Q: Which surface of the target, an HPt domain-containing protein from a Chitinophagaceae bacterium, does this nanobody cover?

Target: MSYNFNPRIDRDFIISMYEEDYPYIAEVFSTTYNQLEPELQLLKQTYFKNDLEATRRLVHKLKPAYGFVGLKEIEALCQDFENRCQTATTTSDLSASFHALMPALEEGCDIIKQEIEKLTAYKP

Starting nanobody: QVQLQESGGGLVQAGGSLRLSCAASGRTIDTYDMGWFRQAPGKEREFVAAISRNGDRTKYVDSVKGRFTISRDNSKNTVYLEMNSLKPEDTAVYYCGASWLHVIHAGKAEYYTYWGQGTQVTVSS

Here is the predicted structure of the unmutated complex.
Amino acid sequence: MSYNFNPRIDRDFIISMYEEDYPYIAEVFSTTYNQLEPELQLLKQTYFKNDLEATRRLVHKLKPAYGFVGLKEIEALCQDFENRCQTATTTSDLSASFHALMPALEEGCDIIKQEIEKLTAYKP
Amino acid sequence: QVQLQESGGGLVQAGGSLRLSCAASGRTIDTYDMGWFRQAPGKEREFVAAISRNGDRTKYVDSVKGRFTISRDNSKNTVYLEMNSLKPEDTAVYYCGASWLHVIHAGKAEYYTYWGQGTQVTVSS
């Protein structure tokens, strides 16, 4: 009986990366969640302090973290935001993109947290 | 910022052994997955081995399994590659890489953020 991931998570990618090493997958999700949580708070602070370059660097860092837990849609939103940073002169140029991105990043963290609970409970 | 410096390369005869070291500075590597890659002239950089940040998982390319051993000593901020039973096809520049992501199964250089300058390993027949 195979494990059922949240449908937002790319199961084929997870299995290709980590096989069926569910204890390791749980470790990956746990450590990723713990790394992301403070980074999201820092991202909010950085954006609202109008620090465009630091904002871009934080999103660049977050992008692959979401990808490695199979949240490919969120990874793509991070890439789109980074692309928009290249043509922005201030953070106000990014307001619509940031206010779309931030809830997606927070939802991604909630998905990861719920998946950790499922992975911890899983008995193969 | 993490700076990585490889050492221990050289010329060795087939069947011989070498031990590569990757000394890190700037930050401790205890929160980084570490890997070794190699690149022969005219070829793409090839995954060789990776080790998880706490050392409990390792991965090797099939061609080196049983011959190469990756290890780390976080107290010395150093990663090692023990290479035994060396073959001429192991000749390459060997690079140490560091990633804050969980990359040991990925086997792709694009997932590593920091790189050393490389150390040459030449295996003669």
């Amino acid at each position: 009986m195979s494990y059922n991931f949240n449908p937002r998570i790319d199961r084929d990618f997870i299995i290709s990366m980590y096989e069926e090493d569910y204890p390791y997958i749980a470790e990956v999700f746990s450590t990723t969640y713990n790394q992301l949580e403070p980074e999201l708070q820092l991202l909010k602070q950085t954006y609202f302090k109008n620090d465009l370059e630091a904002t871009r660097r934080l999103v660049h860092k977050l992008k692959p973290a979401y990808g490695f837990v199979g949240l490919k849609e969120i990874e793509a939103l991070c890439q789109d935001f980074e692309n928009r940073c290249q043509t922005a002169t201030t953070t106000s140029d990014l307001s619509a993109s940031f206010h779309a991105l931030m809830p997606a990043l927070e939802e991604g963290c909630d998905i990861i947290k719920q998946e950790i609970e499922k992975l911890t409970a899983y008995k193969p | 910022q993490v700076q990585l410096q490889e050492s221990g390369g050289g010329l060795v005869q087939a069947g011989g052994s070498l031990r590569l070291s990757c000394a890190a500075s700037g930050r401790t590597i205890d929160t980084y997955d570490m890997g070794w890659f190699r690149q022969a002239p005219g070829k793409e950089r090839e995954f060789v081995a990776a080790i998880s940040r706490n050392g409990d998982r390792t991965k090797y390319v099939d061609s080196v399994k049983g011959r190469f051993t990756i290890s780390r000593d976080n107290s010395k901020n150093t990663v090692y590659l023990e290479m035994n039973s060396l073959k001429p096809e192991d000749t390459a520049v060997y690079y140490c890489g560091a990633s804050w992501l969980h990359v040991i199964h990925a086997g792709k250089a694009e997932y590593y953020t920091y790189w050393g300058q490389g150390t040459q390993v030449t295996v003669s027949s």

A: A mostly helical patch. Numbering each chain sequentially, binder CDR3 lies over target M17, Y18, V28, T31, Q35, K61, P64, A65 and F68, while CDR2 faces D21, Y24 and E27. All structures and outcomes here are computed, and no binding has been measured.

Q: What does H102→F in CDR3 do?

A: It is predicted to impair binding. Binder H102 rests against target V28 and T31 and hydrogen-bonds to T31. Phenylalanine cannot make that bond, which may matter in this setting, but the variant has no reliable placement to inspect.

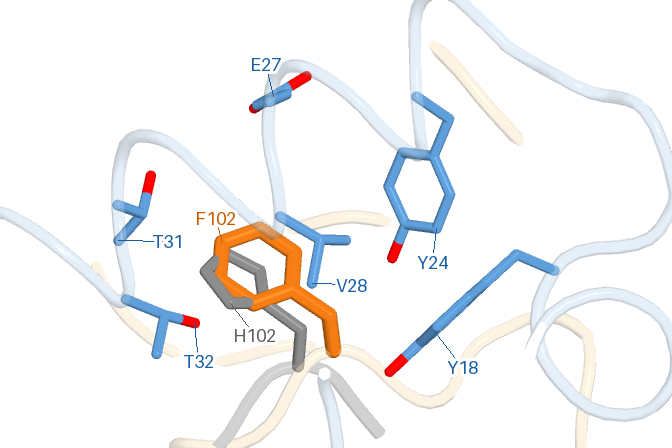
H102→F near target V28 and T31, with the old side chain gray, the new one orange and target residues blue. Dashes in these pictures mark polar contacts in a single prediction; the text counts only contacts that most of the models share.

Q: And N54→R in CDR2 with A106→S in CDR3?

A: The pair is computed to be favorable and becomes the running best. Binder N54 only grazes target E27, whereas the longer, positive arginine lies against it and forms a salt bridge. S106 loses most of alanine's contact with target F68. The bridge is a plausible source of the gain, though neither replacement is tested alone.

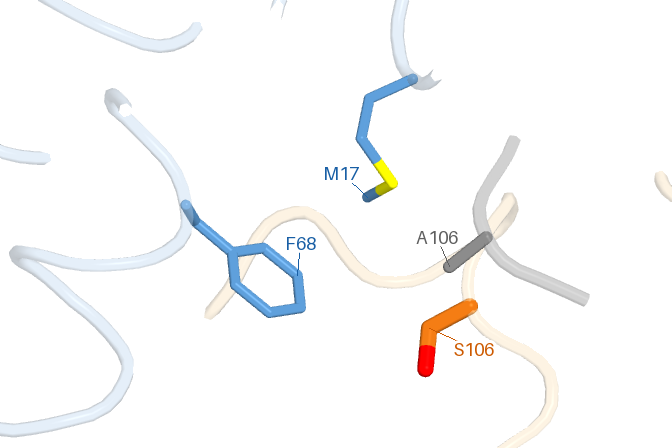
A106→S beside target M17 and F68.

Q: What about H105→N in CDR3?

A: This variant is superior by the score and is carried forward. Both side chains touch target M17, but asparagine's amide also hydrogen-bonds to its backbone, probably helping to fix the loop in place.

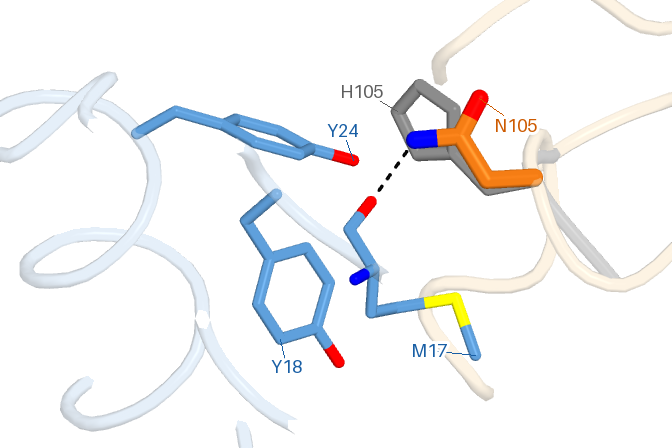
H105→N with target M17, Y18 and Y24.

Q: How does Y111→D, later in CDR3, fare?

A: It is predicted to improve binding and joins the running best. Aspartate touches target F68 as tyrosine does, though a carboxylate is no natural partner for that ring. Binder L101 also comes back into contact with F68, so the benefit may be indirect.

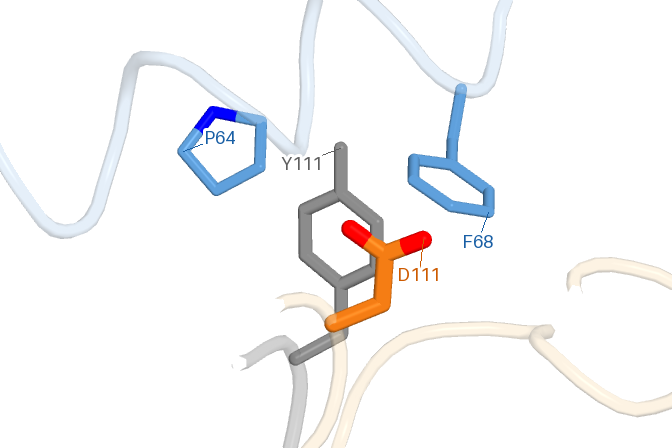
Y111→D near target P64 and F68.

Q: Next, R53→N in CDR2 with V103→F?

A: By the score, this is far inferior. Binder R53 only brushes target T31 and Q35, while V103 sits against F68. A bulky ring might crowd that spot, but the variant's position is uncertain and either replacement could be responsible.

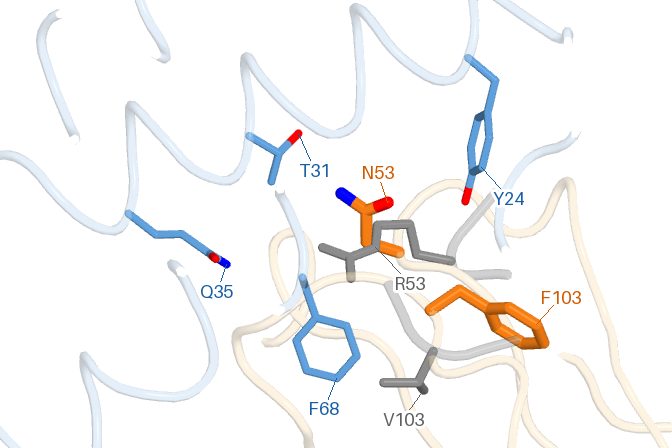
V103→F and R53→N with target T31, Q35 and F68.

Q: What happens with W100→H, H102→F and I104→V together?

A: They are predicted to improve binding greatly, and all enter the running best. Binder W100 lies against target Q35, K61 and A65; the smaller histidine just skims Q35 and K61. F102 keeps histidine's contacts with Y24, V28 and T31 and adds E27. V104 loses isoleucine's faint touch on Y24.

H102→F alone is unfavorable in the starting design, so its effect seems to depend on its surroundings. Smaller neighbors may let the ring settle, but no single replacement can be credited.

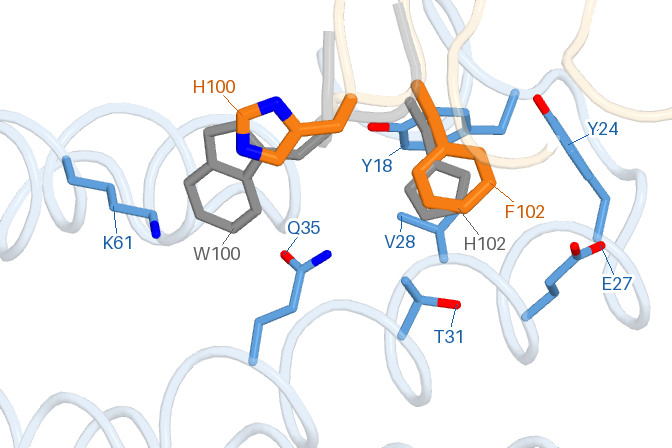
H102→F and W100→H with target Y24, E27, V28, T31, Q35 and K61.

Q: What does R57→S in CDR2 do?

A: It is computed to be strongly unfavorable. Binder R57 forms a salt bridge with target D21 and leans on Y24. Serine has neither the charge nor the reach, which likely explains why no dependable complex emerges.

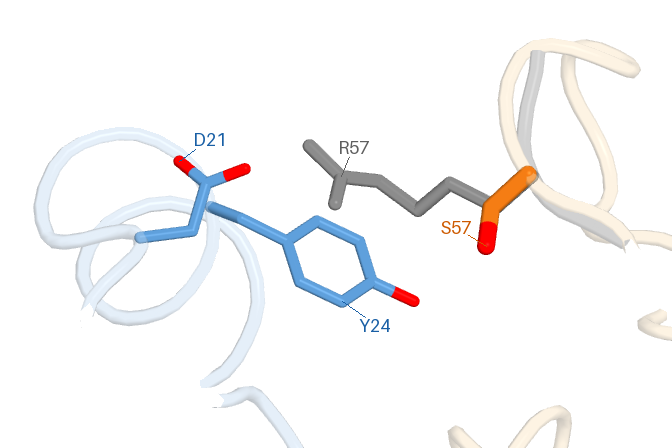
R57→S, overlaid on the earlier design's pose, with target D21 and Y24.

Q: And R54→T?

A: Threonine is predicted to impair binding. The salt bridge to target E27 disappears, and the short, neutral side chain finds no lasting contact. This supports a real role for arginine's charge and length.

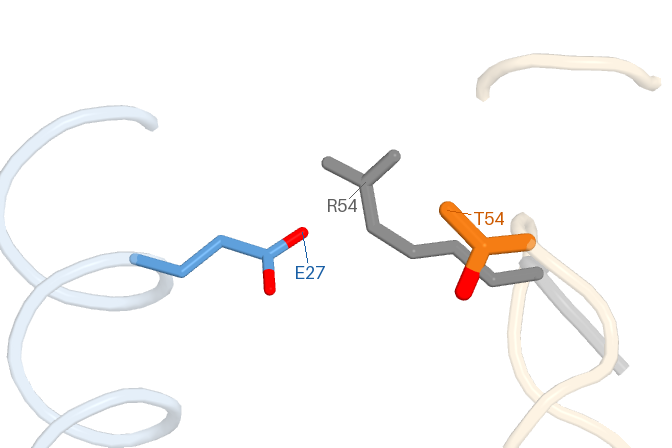
R54→T opposite target E27.

Q: How does L101→V in CDR3 compare?

A: It is inferior by the score. Valine keeps leucine's contacts with target P64 and F68 and adds A65. Binder H100 now rests on K61 and hydrogen-bonds to its backbone, while F102 gains Y18 and loses E27. These contacts do not readily explain the decline.

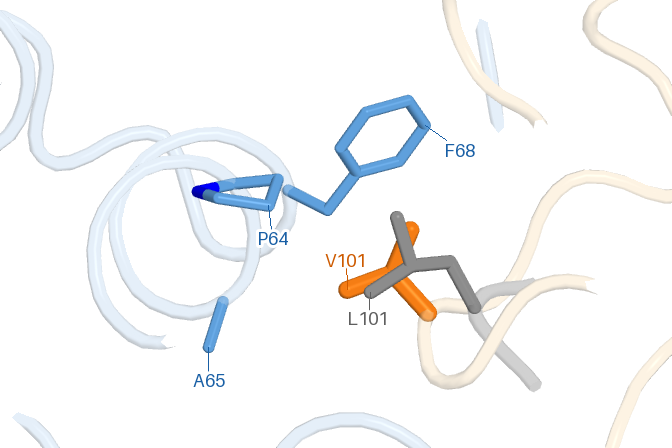
L101→V against target P64, A65 and F68.

Q: What of D33→Y in CDR1, with F102→V and S106→F?

A: The combination is computed to be highly unfavorable. In the running best, binder D33 grazes target Y24, F102 spans Y24 through T31, and S106 now touches M17. Shrinking the central ring and enlarging two small residues could each spoil the fit, and the variant cannot be placed reliably.

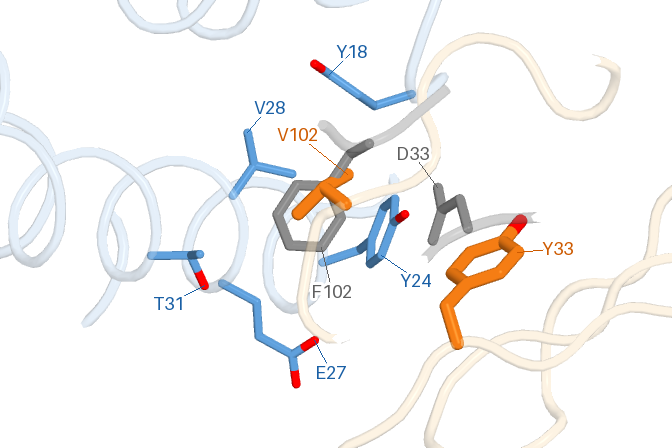
F102→V and D33→Y with target Y24, E27, V28 and T31.

Q: And R57→Q?

A: Glutamine is predicted to impair binding severely. It still lies against target Y24, but the D21 salt bridge is gone and the nanobody shifts. Together with the serine result, this suggests that touching Y24 is not enough without the charge pair.

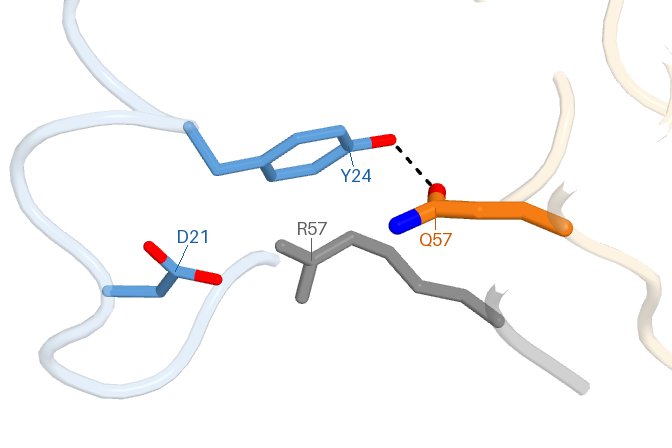
R57→Q with target D21 and Y24.

Q: What about S106→D with D111→E?

A: That variant is markedly inferior by the score. Binder D106 keeps target M17 and adds F68, and E111 stays on F68. Extra negative charge against nonpolar side chains may be costly, although the contacts do not single out a cause.

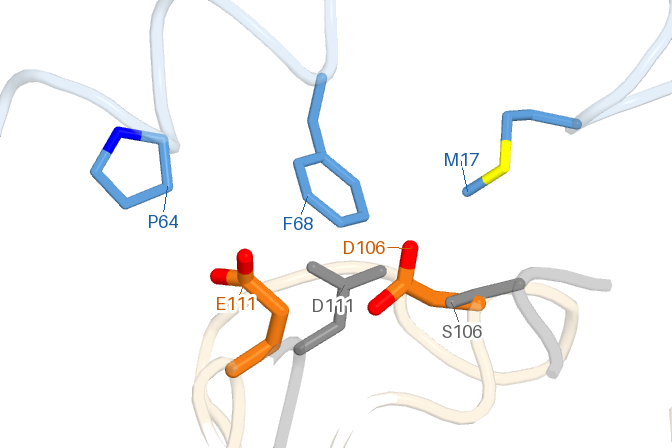
S106→D and D111→E with target M17, P64 and F68.

Q: Suppose R54→K comes with H100→W and F102→H?

A: The set is computed to be unfavorable. Binder K54 preserves the bridge to target E27, W100 regains Q35, K61 and A65, and H102 keeps Y24, V28 and T31 but loses E27. This hints that H100 with F102 is the better pairing, though the lysine could also contribute.

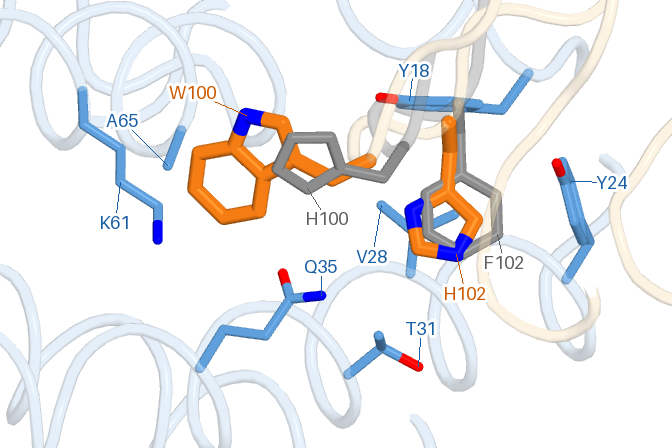
F102→H and H100→W with target Y24, V28, T31, Q35, K61 and A65.

Q: How do R57→A, L101→I and F102→Y fare?

A: They are predicted to impair binding sharply, and the placement becomes uncertain. Alanine cannot bridge to target D21, which might be enough given the other replacements of binder R57. Isoleucine's different branching near P64 and F68, and the added hydroxyl at 102, cannot be judged separately.

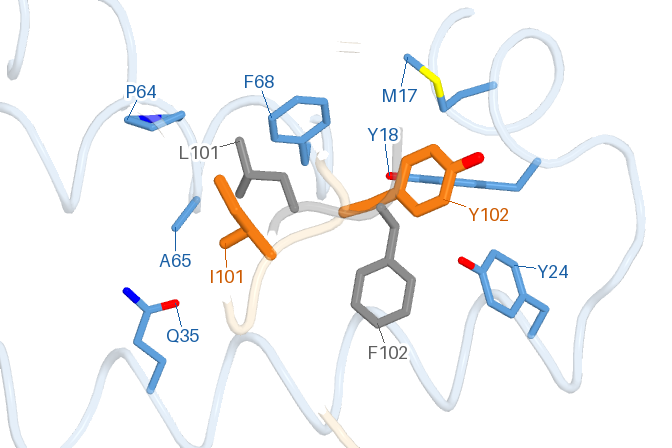
F102→Y and L101→I with target Y18, Y24, P64 and F68.

Q: And H100→N, F102→M and N105→L?

A: By the score, these are far inferior, with no trustworthy pose. Binder H100 has little contact to lose, but methionine replaces the flat ring over target Y24 and V28 with a flexible chain, and leucine's side chain cannot hydrogen-bond to the M17 backbone. Either loss could matter.

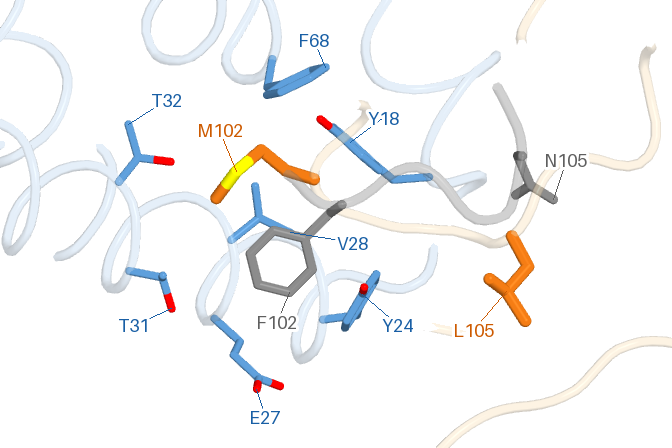
F102→M and N105→L with target Y24, E27, V28 and T31.

Q: What does N105→F do by itself?

A: It is computed to be very unfavorable, leaving no convincing complex. Phenylalanine gives up the hydrogen bond to the target M17 backbone and adds bulk. Since asparagine also outperforms histidine here, a compact polar group seems to fit best.

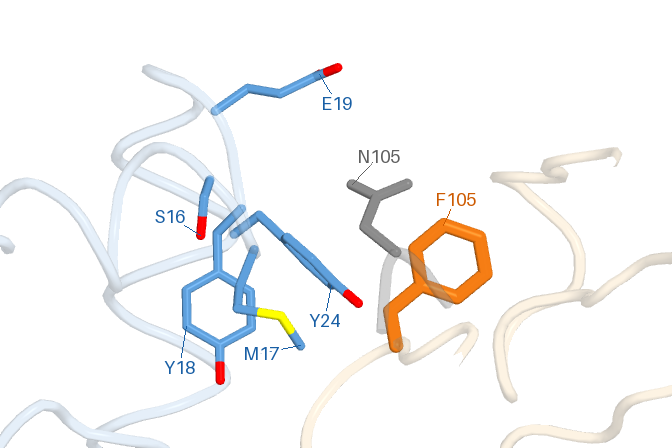
N105→F, overlaid on the earlier design's pose, with target M17, Y18 and E19.

Q: What about R53→M, L101→K and F102→L?

A: A large impairment of binding is predicted, again without a reliable placement. Binder R53 hardly reaches target T31, lysine would bring a charge to nonpolar P64 and F68, and leucine lacks the broad ring of F102. Their separate effects are unknown.

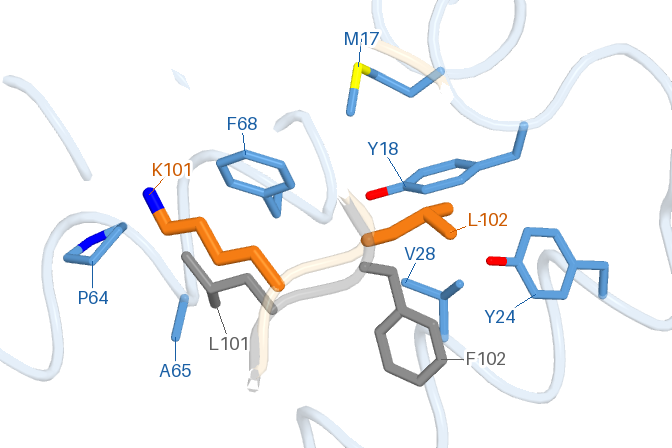
F102→L and L101→K, overlaid on the earlier design's pose, with target Y24, V28, P64 and F68.

Q: Which design is best overall?

A: The one carrying N54→R, W100→H, H102→F, I104→V, H105→N, A106→S and Y111→D. It is far superior to the start by the score, and its interface is predicted with confidence.

Final nanobody: QVQLQESGGGLVQAGGSLRLSCAASGRTIDTYDMGWFRQAPGKEREFVAAISRRGDRTKYVDSVKGRFTISRDNSKNTVYLEMNSLKPEDTAVYYCGASHLFVVNSGKAEDYTYWGQGTQVTVSS

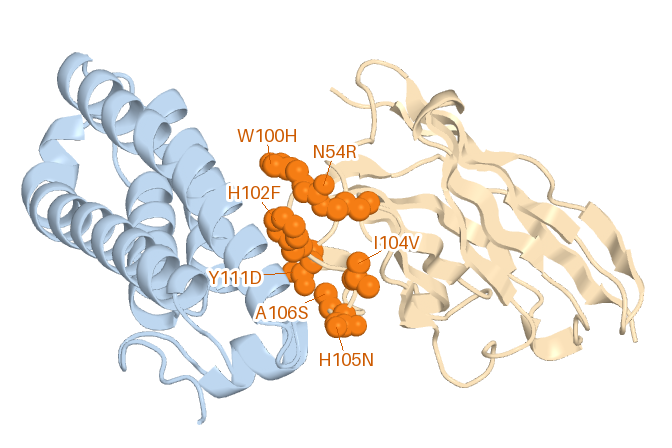
The final complex, with the target pale blue, the binder pale orange and side chains that differ from the start as orange spheres.

Q: So what does this target want from a binder?

A: The predictions favor long, positive side chains in CDR2: binder R57 for target D21 and Y24, and R54 for E27. In CDR3 they favor a compact amide, N105, at the M17 backbone, and leucine at 101 against P64 and F68. Binder V103 and D111 also border F68, and the small S106 touches M17. F102 is favored over target Y24, E27, V28 and T31, but that gain appears only alongside binder H100 and V104.

They argue against neutral residues at binder 54 or 57, a ring at 105 and valine at 101. Bulk at 103 or 106, added negative charge near target F68 and nonaromatic residues at 102 also look risky, though that evidence comes only from combined replacements.